# Shaping an antibody Fv against acylphosphatase

The target is a Hyphomicrobiales acylphosphatase, a small enzyme that hydrolyses acyl phosphates. Its site lies mainly on two helices, one rich in acidic and amide side chains, the other offering nonpolar surface beside a proline-containing loop.

Target: MIANVIRHVVFRGRVQGVGFRDFVLEEAAQQGLEGWVRNRADRVSVEAVFSGPGDVVATVIEVCRMGPPAARVDALDQRDGTTQELALGQPGSFVRVPTL

Starting Fv: VH: DVQLQESGPSLVKPSQTLSLTCSVTGDSIKKYAWSWIRKFPGNRLEYMGYVNNSGSTAYNPSLKSRISITRDTSKNQYYLDLNSVTTEDTATYYCANKGGSYWGQGTLVTVSA VL: DIVLTQSPATLSVTPGNSVSLSCRASQSVGIALHWYQQKSHESPRLLIKYAKMRASGIPSRFSGSGSGTDFTLSINSVETEDFGMYFCQQQYGEHLTFGGGTKLEIK

All structures and all gains or losses in binding are computed, with no experimental check. H: and L: mark the antibody's heavy and light chains, and target residues have no prefix. Numbering is sequential along each chain. Each candidate is made from, and compared with, the best design so far, called the reference.

## H:N52S and H:S56R

Q: In CDR-H2, H:N52 rests against E26, while H:S56 has no stable contact. What do serine and arginine do here?

A: Predicted affinity rises, and this candidate becomes the reference. H:S52 only grazes E26, but H:R56 forms a salt bridge with D22. A positive charge plausibly suits this acidic helix.

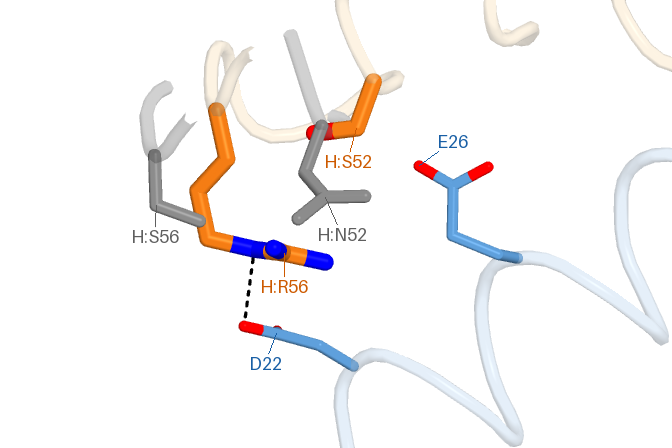
H:N52S and H:S56R near D22 and E26, with old side chains gray, new ones orange and target residues blue. Throughout, dashed lines are the polar contacts of just the one model drawn; the text goes by what most predictions agree on, which may be fewer bonds.

## H:K31V and L:Y50L

Q: H:K31 (CDR-H1) brushes A29. L:Y50 (CDR-L2) hydrogen-bonds to E27 and packs against Q31, T59 and V63. How do two aliphatic replacements fare?

A: The candidate ranks far lower. No reliable pose emerges, perhaps because leucine lacks both tyrosine's ring and its hydroxyl.

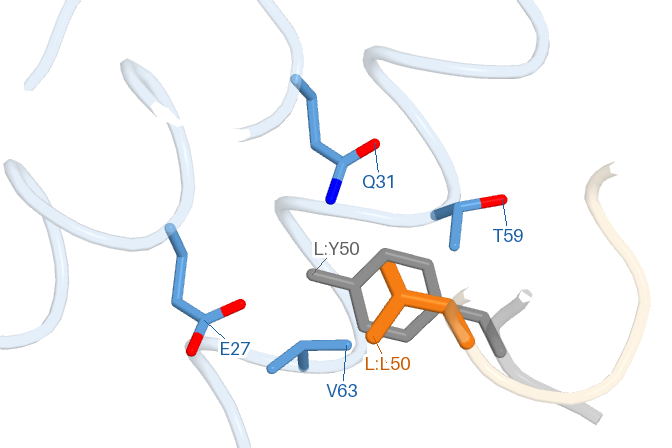
L:Y50L with E27, Q31, T59 and V63.

## H:R56I and H:G99D

Q: H:R56 pairs with D22, and H:G99 (CDR-H3) makes a backbone hydrogen bond to Q30. What happens with isoleucine and aspartate?

A: The modelled interaction gets weaker. The salt bridge disappears, and H:D99 hardly reaches Q30 and Q31. Both mutations shift the charge negative, probably a poor match for an acidic surface.

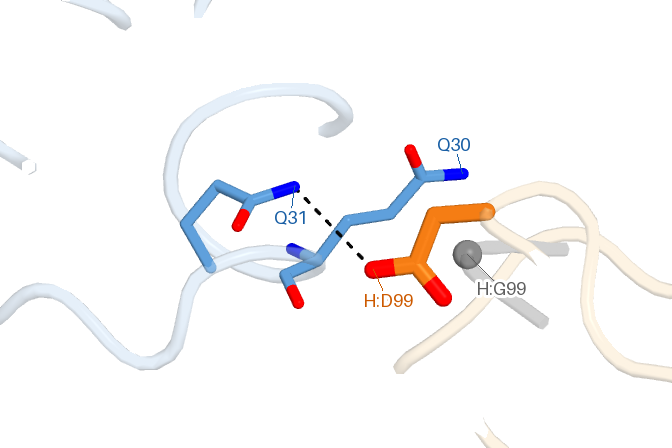
H:G99D beside Q30 and Q31.

## H:S52Y and L:G30W

Q: H:S52 skims E26, and L:G30 (CDR-L1) skims M66. What do aromatic rings change?

A: Predicted affinity holds about level, so the reference stays. H:Y52 lies against D22 and E26, and L:W30 against E62 and M66. Hydrogen bonds to E26 and R96 appear elsewhere, but losing L:I31's packing and H:G99's bond may offset these gains.

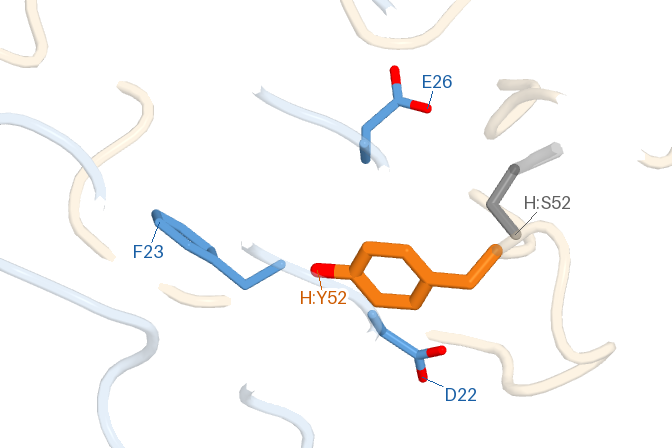
H:S52Y with D22, F23 and E26.

## H:K31N and L:Y50W

Q: H:K31 lightly touches A29, while L:Y50 spans both helices. Where do asparagine and tryptophan place this candidate?

A: It ranks lower. L:W50 packs against E27 and V63 without tyrosine's hydrogen bond or its Q31 and T59 contacts. Other contacts shift too, suggesting that the larger ring alters the fit.

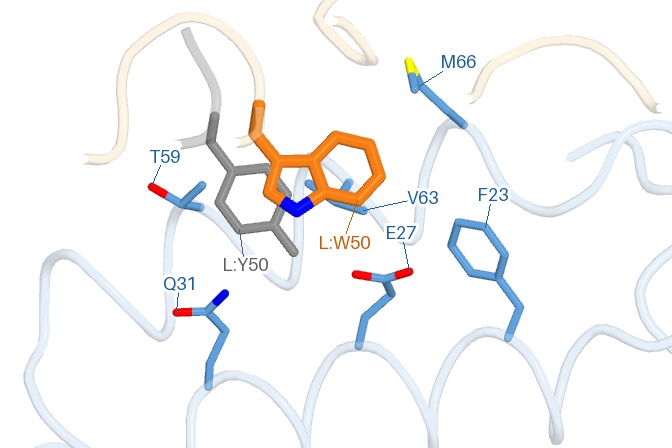
L:Y50W among F23, E27, Q31, T59, V63 and M66.

## H:S52D and H:G99R

Q: H:S52 sits at the edge of E26, and H:G99's backbone bonds to Q30. What if both become charged?

A: Predicted affinity falls steeply, and the complex cannot be modelled with confidence. Aspartate may repel E26, and arginine may fit poorly near Q30.

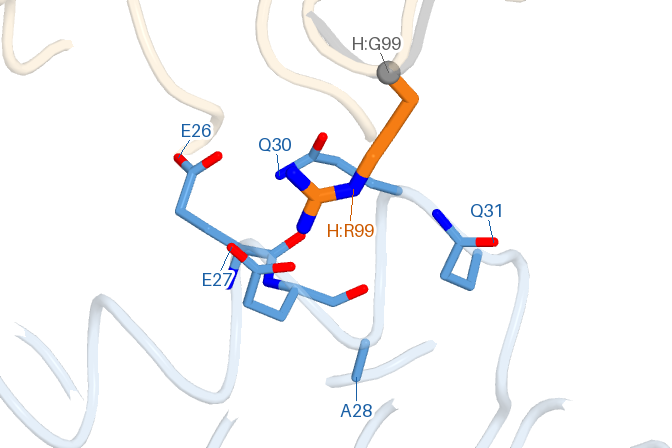
H:G99R overlaid on the reference pose, near E26, E27, Q30 and Q31.

## H:S52Q and L:Y50N

Q: H:S52 grazes E26, while L:Y50 contacts E27, Q31, T59 and V63. How do amides compare?

A: The modelled interaction gets much weaker. With no dependable pose to inspect, one guess is that asparagine is too short to span the helices.

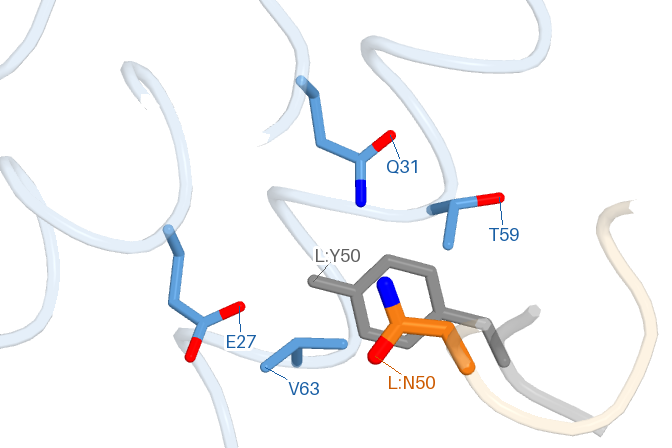
L:Y50N facing E27, Q31, T59 and V63.

## H:G99D and L:Y50F

Q: H:G99 bonds to Q30, and L:Y50 to E27. What follows from aspartate and phenylalanine?

A: Predicted affinity falls. L:F50 keeps the packing against Q31, T59 and V63, but both hydrogen bonds vanish. H:G99D also appeared in an earlier losing candidate, so the hydroxyl's share is uncertain.

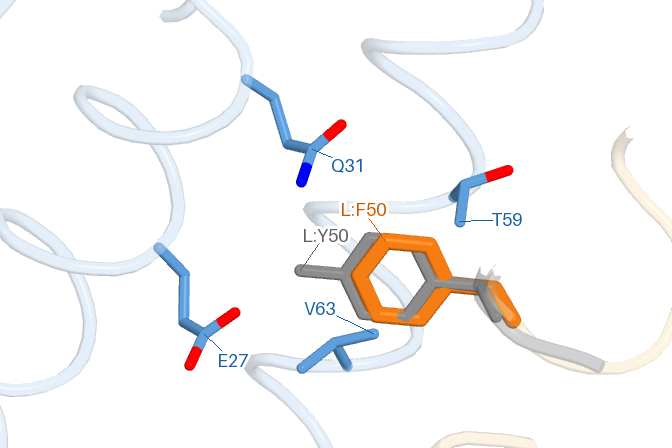
L:Y50F with E27, Q31, T59 and V63.

## H:S52D and L:Y50S

Q: H:S52 brushes E26, and L:Y50 lies across both helices. How does aspartate fare when paired with serine?

A: This candidate ranks far lower and has no trustworthy pose. Repulsion from E26 and loss of the ring could both contribute.

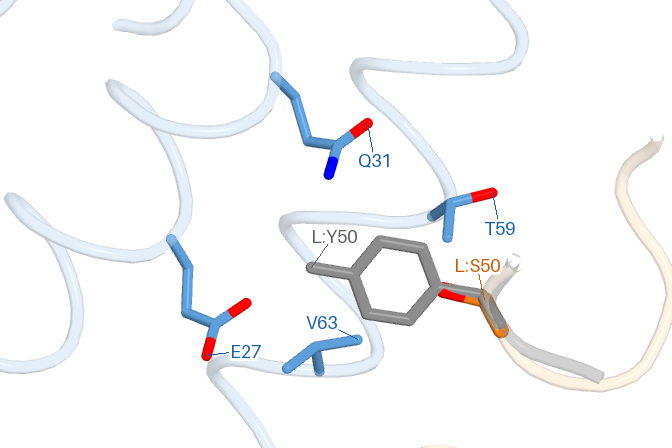
L:Y50S overlaid on the reference pose, near E27, Q31, T59 and V63.

## L:M53S and L:Q91T

Q: L:M53 (CDR-L2) nestles against D55, V56 and T59, while L:Q91 (CDR-L3) lightly touches E27 and Q30. What do shorter side chains do?

A: Predicted affinity falls sharply. Neither replacement keeps a stable contact, which suggests that reach matters here.

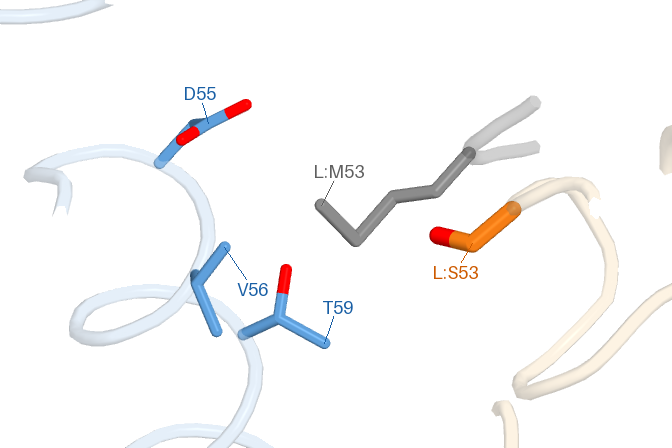
L:M53S beside D55, V56 and T59.

## H:K98I and L:Y92L

Q: H:K98 (CDR-H3) skims E26 and Q30, and L:Y92 (CDR-L3) leans on M66. What comes of isoleucine and leucine?

A: The modelled interaction gets far weaker, and the Fv's placement is uncertain. Removing a positive charge near E26, an aromatic face near M66, or both may be responsible.

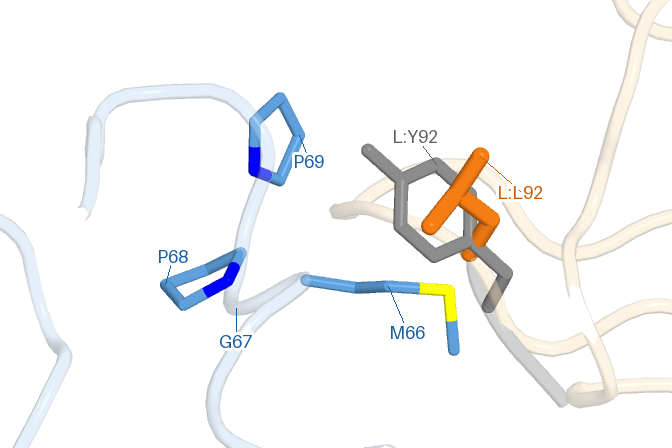
L:Y92L with M66, G67, P68 and P69.

## H:G99Y and L:G30S

Q: H:G99 bonds to Q30 through its backbone, and L:G30 just reaches M66. What if both gain side chains?

A: The ranking is essentially unchanged, and the reference stays. H:Y99 packs against E26, E27 and Q30 and hydrogen-bonds to E27, while L:S30 meets M66. Losing the backbone bond and L:Y50's packing against Q31 may cancel the benefit.

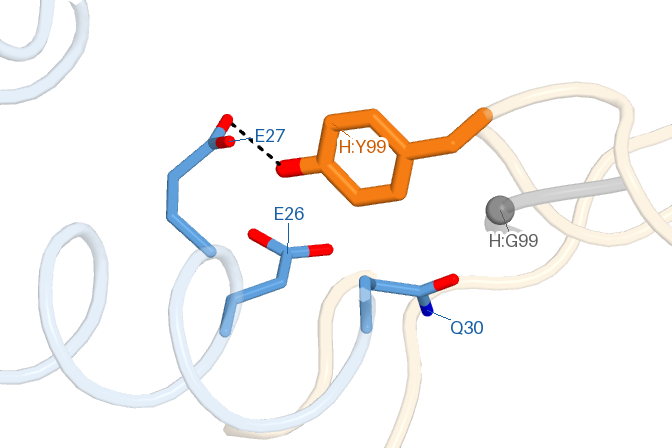
H:G99Y beside E26, E27 and Q30.

## H:A33P and H:G99A

Q: H:A33 (CDR-H1) rests on E26, and H:G99 bonds to Q30. How do proline and alanine compare?

A: Predicted affinity rises greatly, making this the reference. H:P33 covers E26, A29 and Q30, while H:A99 keeps the backbone bond and adds packing against Q30. In CDR-H2, H:Y50 gains a hydrogen bond to E26 and H:N53 meets A29. Both mutations add nonpolar surface and may stiffen their loops, though their effects cannot be separated.

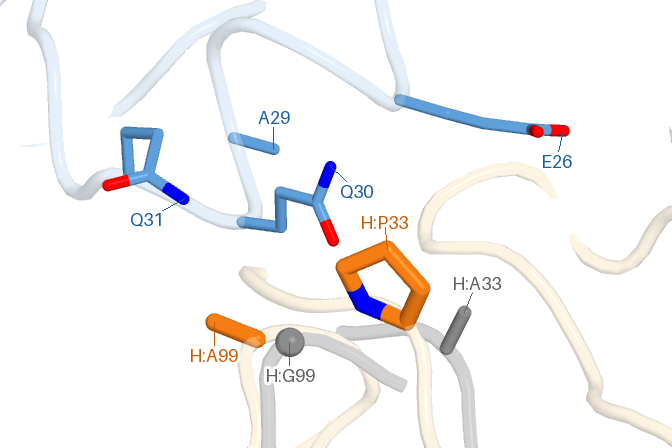
H:A33P and H:G99A with E26, A29, Q30 and Q31.

## L:K52A and L:G93D

Q: Neither L:K52 (CDR-L2) nor L:G93 (CDR-L3) touches the target consistently. What do alanine and aspartate change?

A: The modelled interaction gets stronger, and both mutations join the reference. L:D93 settles against P69, L:I31 trades E62 for M66, and L:A52 makes no lasting contact. The new packing may explain the gain, although an indirect effect of removing lysine remains possible.

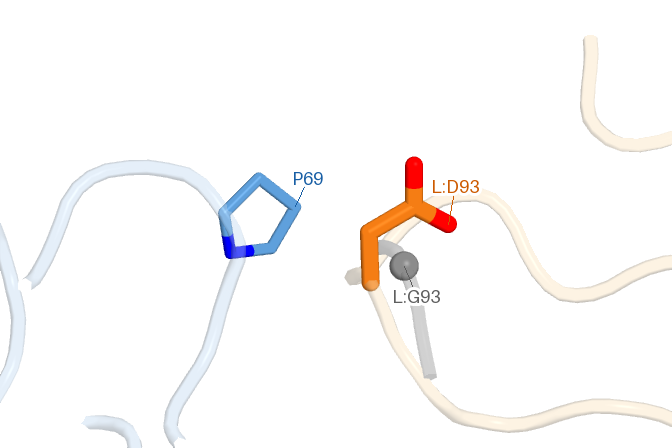
L:G93D beside P69.

## H:Y50F and L:Y50F

Q: H:Y50 hydrogen-bonds to E26, and L:Y50 now to both E27 and Q31. What happens without their hydroxyls?

A: The candidate ranks far lower. L:F50 retains its packing, H:F50 only grazes E26, and the hydrogen bonds are gone. Since only the hydroxyls were removed, at least one appears important.

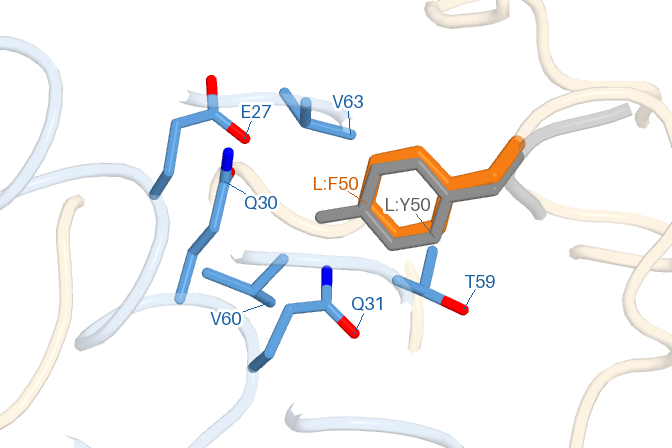
L:Y50F among E27, Q30, Q31, T59, V60 and V63.

## H:A99H and L:Q91F

Q: H:A99 and L:Q91 both hydrogen-bond to Q30 in this reference. How do rings fare here?

A: Predicted affinity falls a long way. H:H99 bonds to E27 and packs against E27 and Q30, while L:F91 merely brushes E27 and V63. Both bonds to Q30 and H:Y50's bond to E26 are lost, probably outweighing the new contacts.

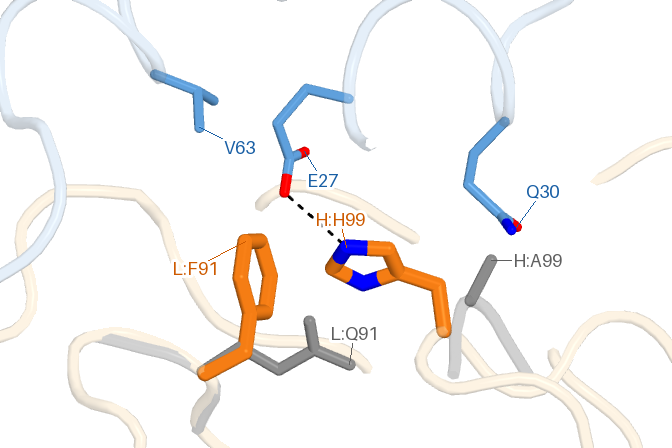
H:A99H and L:Q91F near E27, Q30 and V63, with the reference overlaid on the new pose.

## H:Y50V and L:K49E

Q: H:Y50 bonds to E26, and the framework residue L:K49 to Q31. What do valine and a charge reversal bring?

A: The modelled interaction gets much weaker, with no convincing pose. Valine's side chain cannot hydrogen-bond, and glutamate may be repelled by the acidic site.

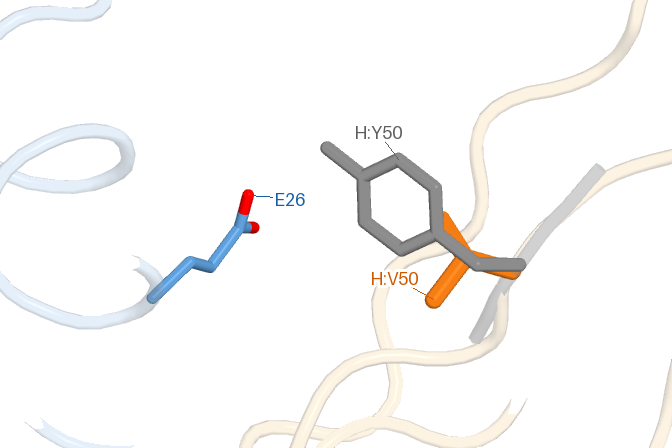
H:Y50V overlaid on the reference pose, beside E26.

## L:K49L and L:M53W

Q: L:K49 bonds to Q31, and L:M53 covers D55, V56 and T59. Where do leucine and tryptophan leave the candidate?

A: It ranks far lower. L:W53 packs against D55 and T59 and bonds to T59, but misses V56, while L:L49 scarcely reaches Q31. H:P33 loses packing and H:A99 its backbone bond, suggesting a disturbance across the interface.

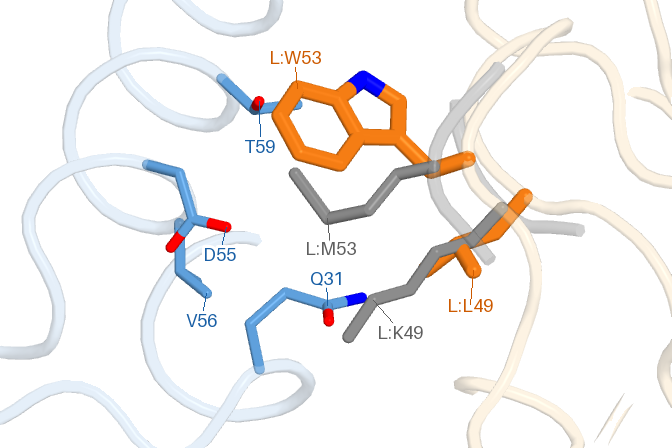
L:K49L and L:M53W with Q31, D55, V56 and T59.

## The resulting design

The best design carries H:A33P, H:N52S, H:S56R, H:G99A, L:K52A and L:G93D. It ranks far higher than the start, and its interface is predicted with confidence.

Final Fv: VH: DVQLQESGPSLVKPSQTLSLTCSVTGDSIKKYPWSWIRKFPGNRLEYMGYVSNSGRTAYNPSLKSRISITRDTSKNQYYLDLNSVTTEDTATYYCANKAGSYWGQGTLVTVSA VL: DIVLTQSPATLSVTPGNSVSLSCRASQSVGIALHWYQQKSHESPRLLIKYAAMRASGIPSRFSGSGSGTDFTLSINSVETEDFGMYFCQQQYDEHLTFGGGTKLEIK

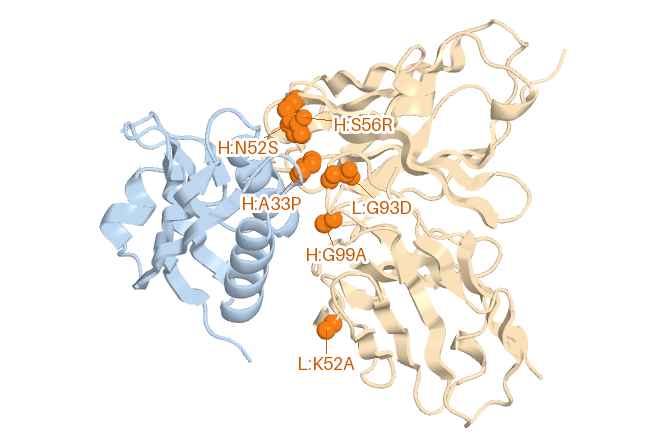
The final complex, with the target pale blue, the Fv pale orange and mutated side chains as orange spheres.

## What this target wants

Mutations came in pairs, so preferences at single positions are inferences. Along the acidic helix, the predictions favor hydrogen-bond donors and positive charge: H:R56 for D22 and E26, H:Y50 for E26, L:Y50 for E27 and Q31, L:Q91 for Q30, and L:K49 for Q31. Around Q30, they favor compact H:P33 and H:A99, with H:K98 retained.

On the other helix and its loop, they favor packing: L:M53 against D55, V56 and T59, the L:Y50 ring against T59 and V63, L:I31 against V63 and M66, and L:Y92 and L:D93 against P69.

The predictions argue against replacing H:Y50 or L:Y50, adding negative charge facing the acidic helix, or shortening L:M53 and L:Q91 together. Extra bulk is sometimes tolerated, but brings no predicted gain when it displaces existing hydrogen bonds.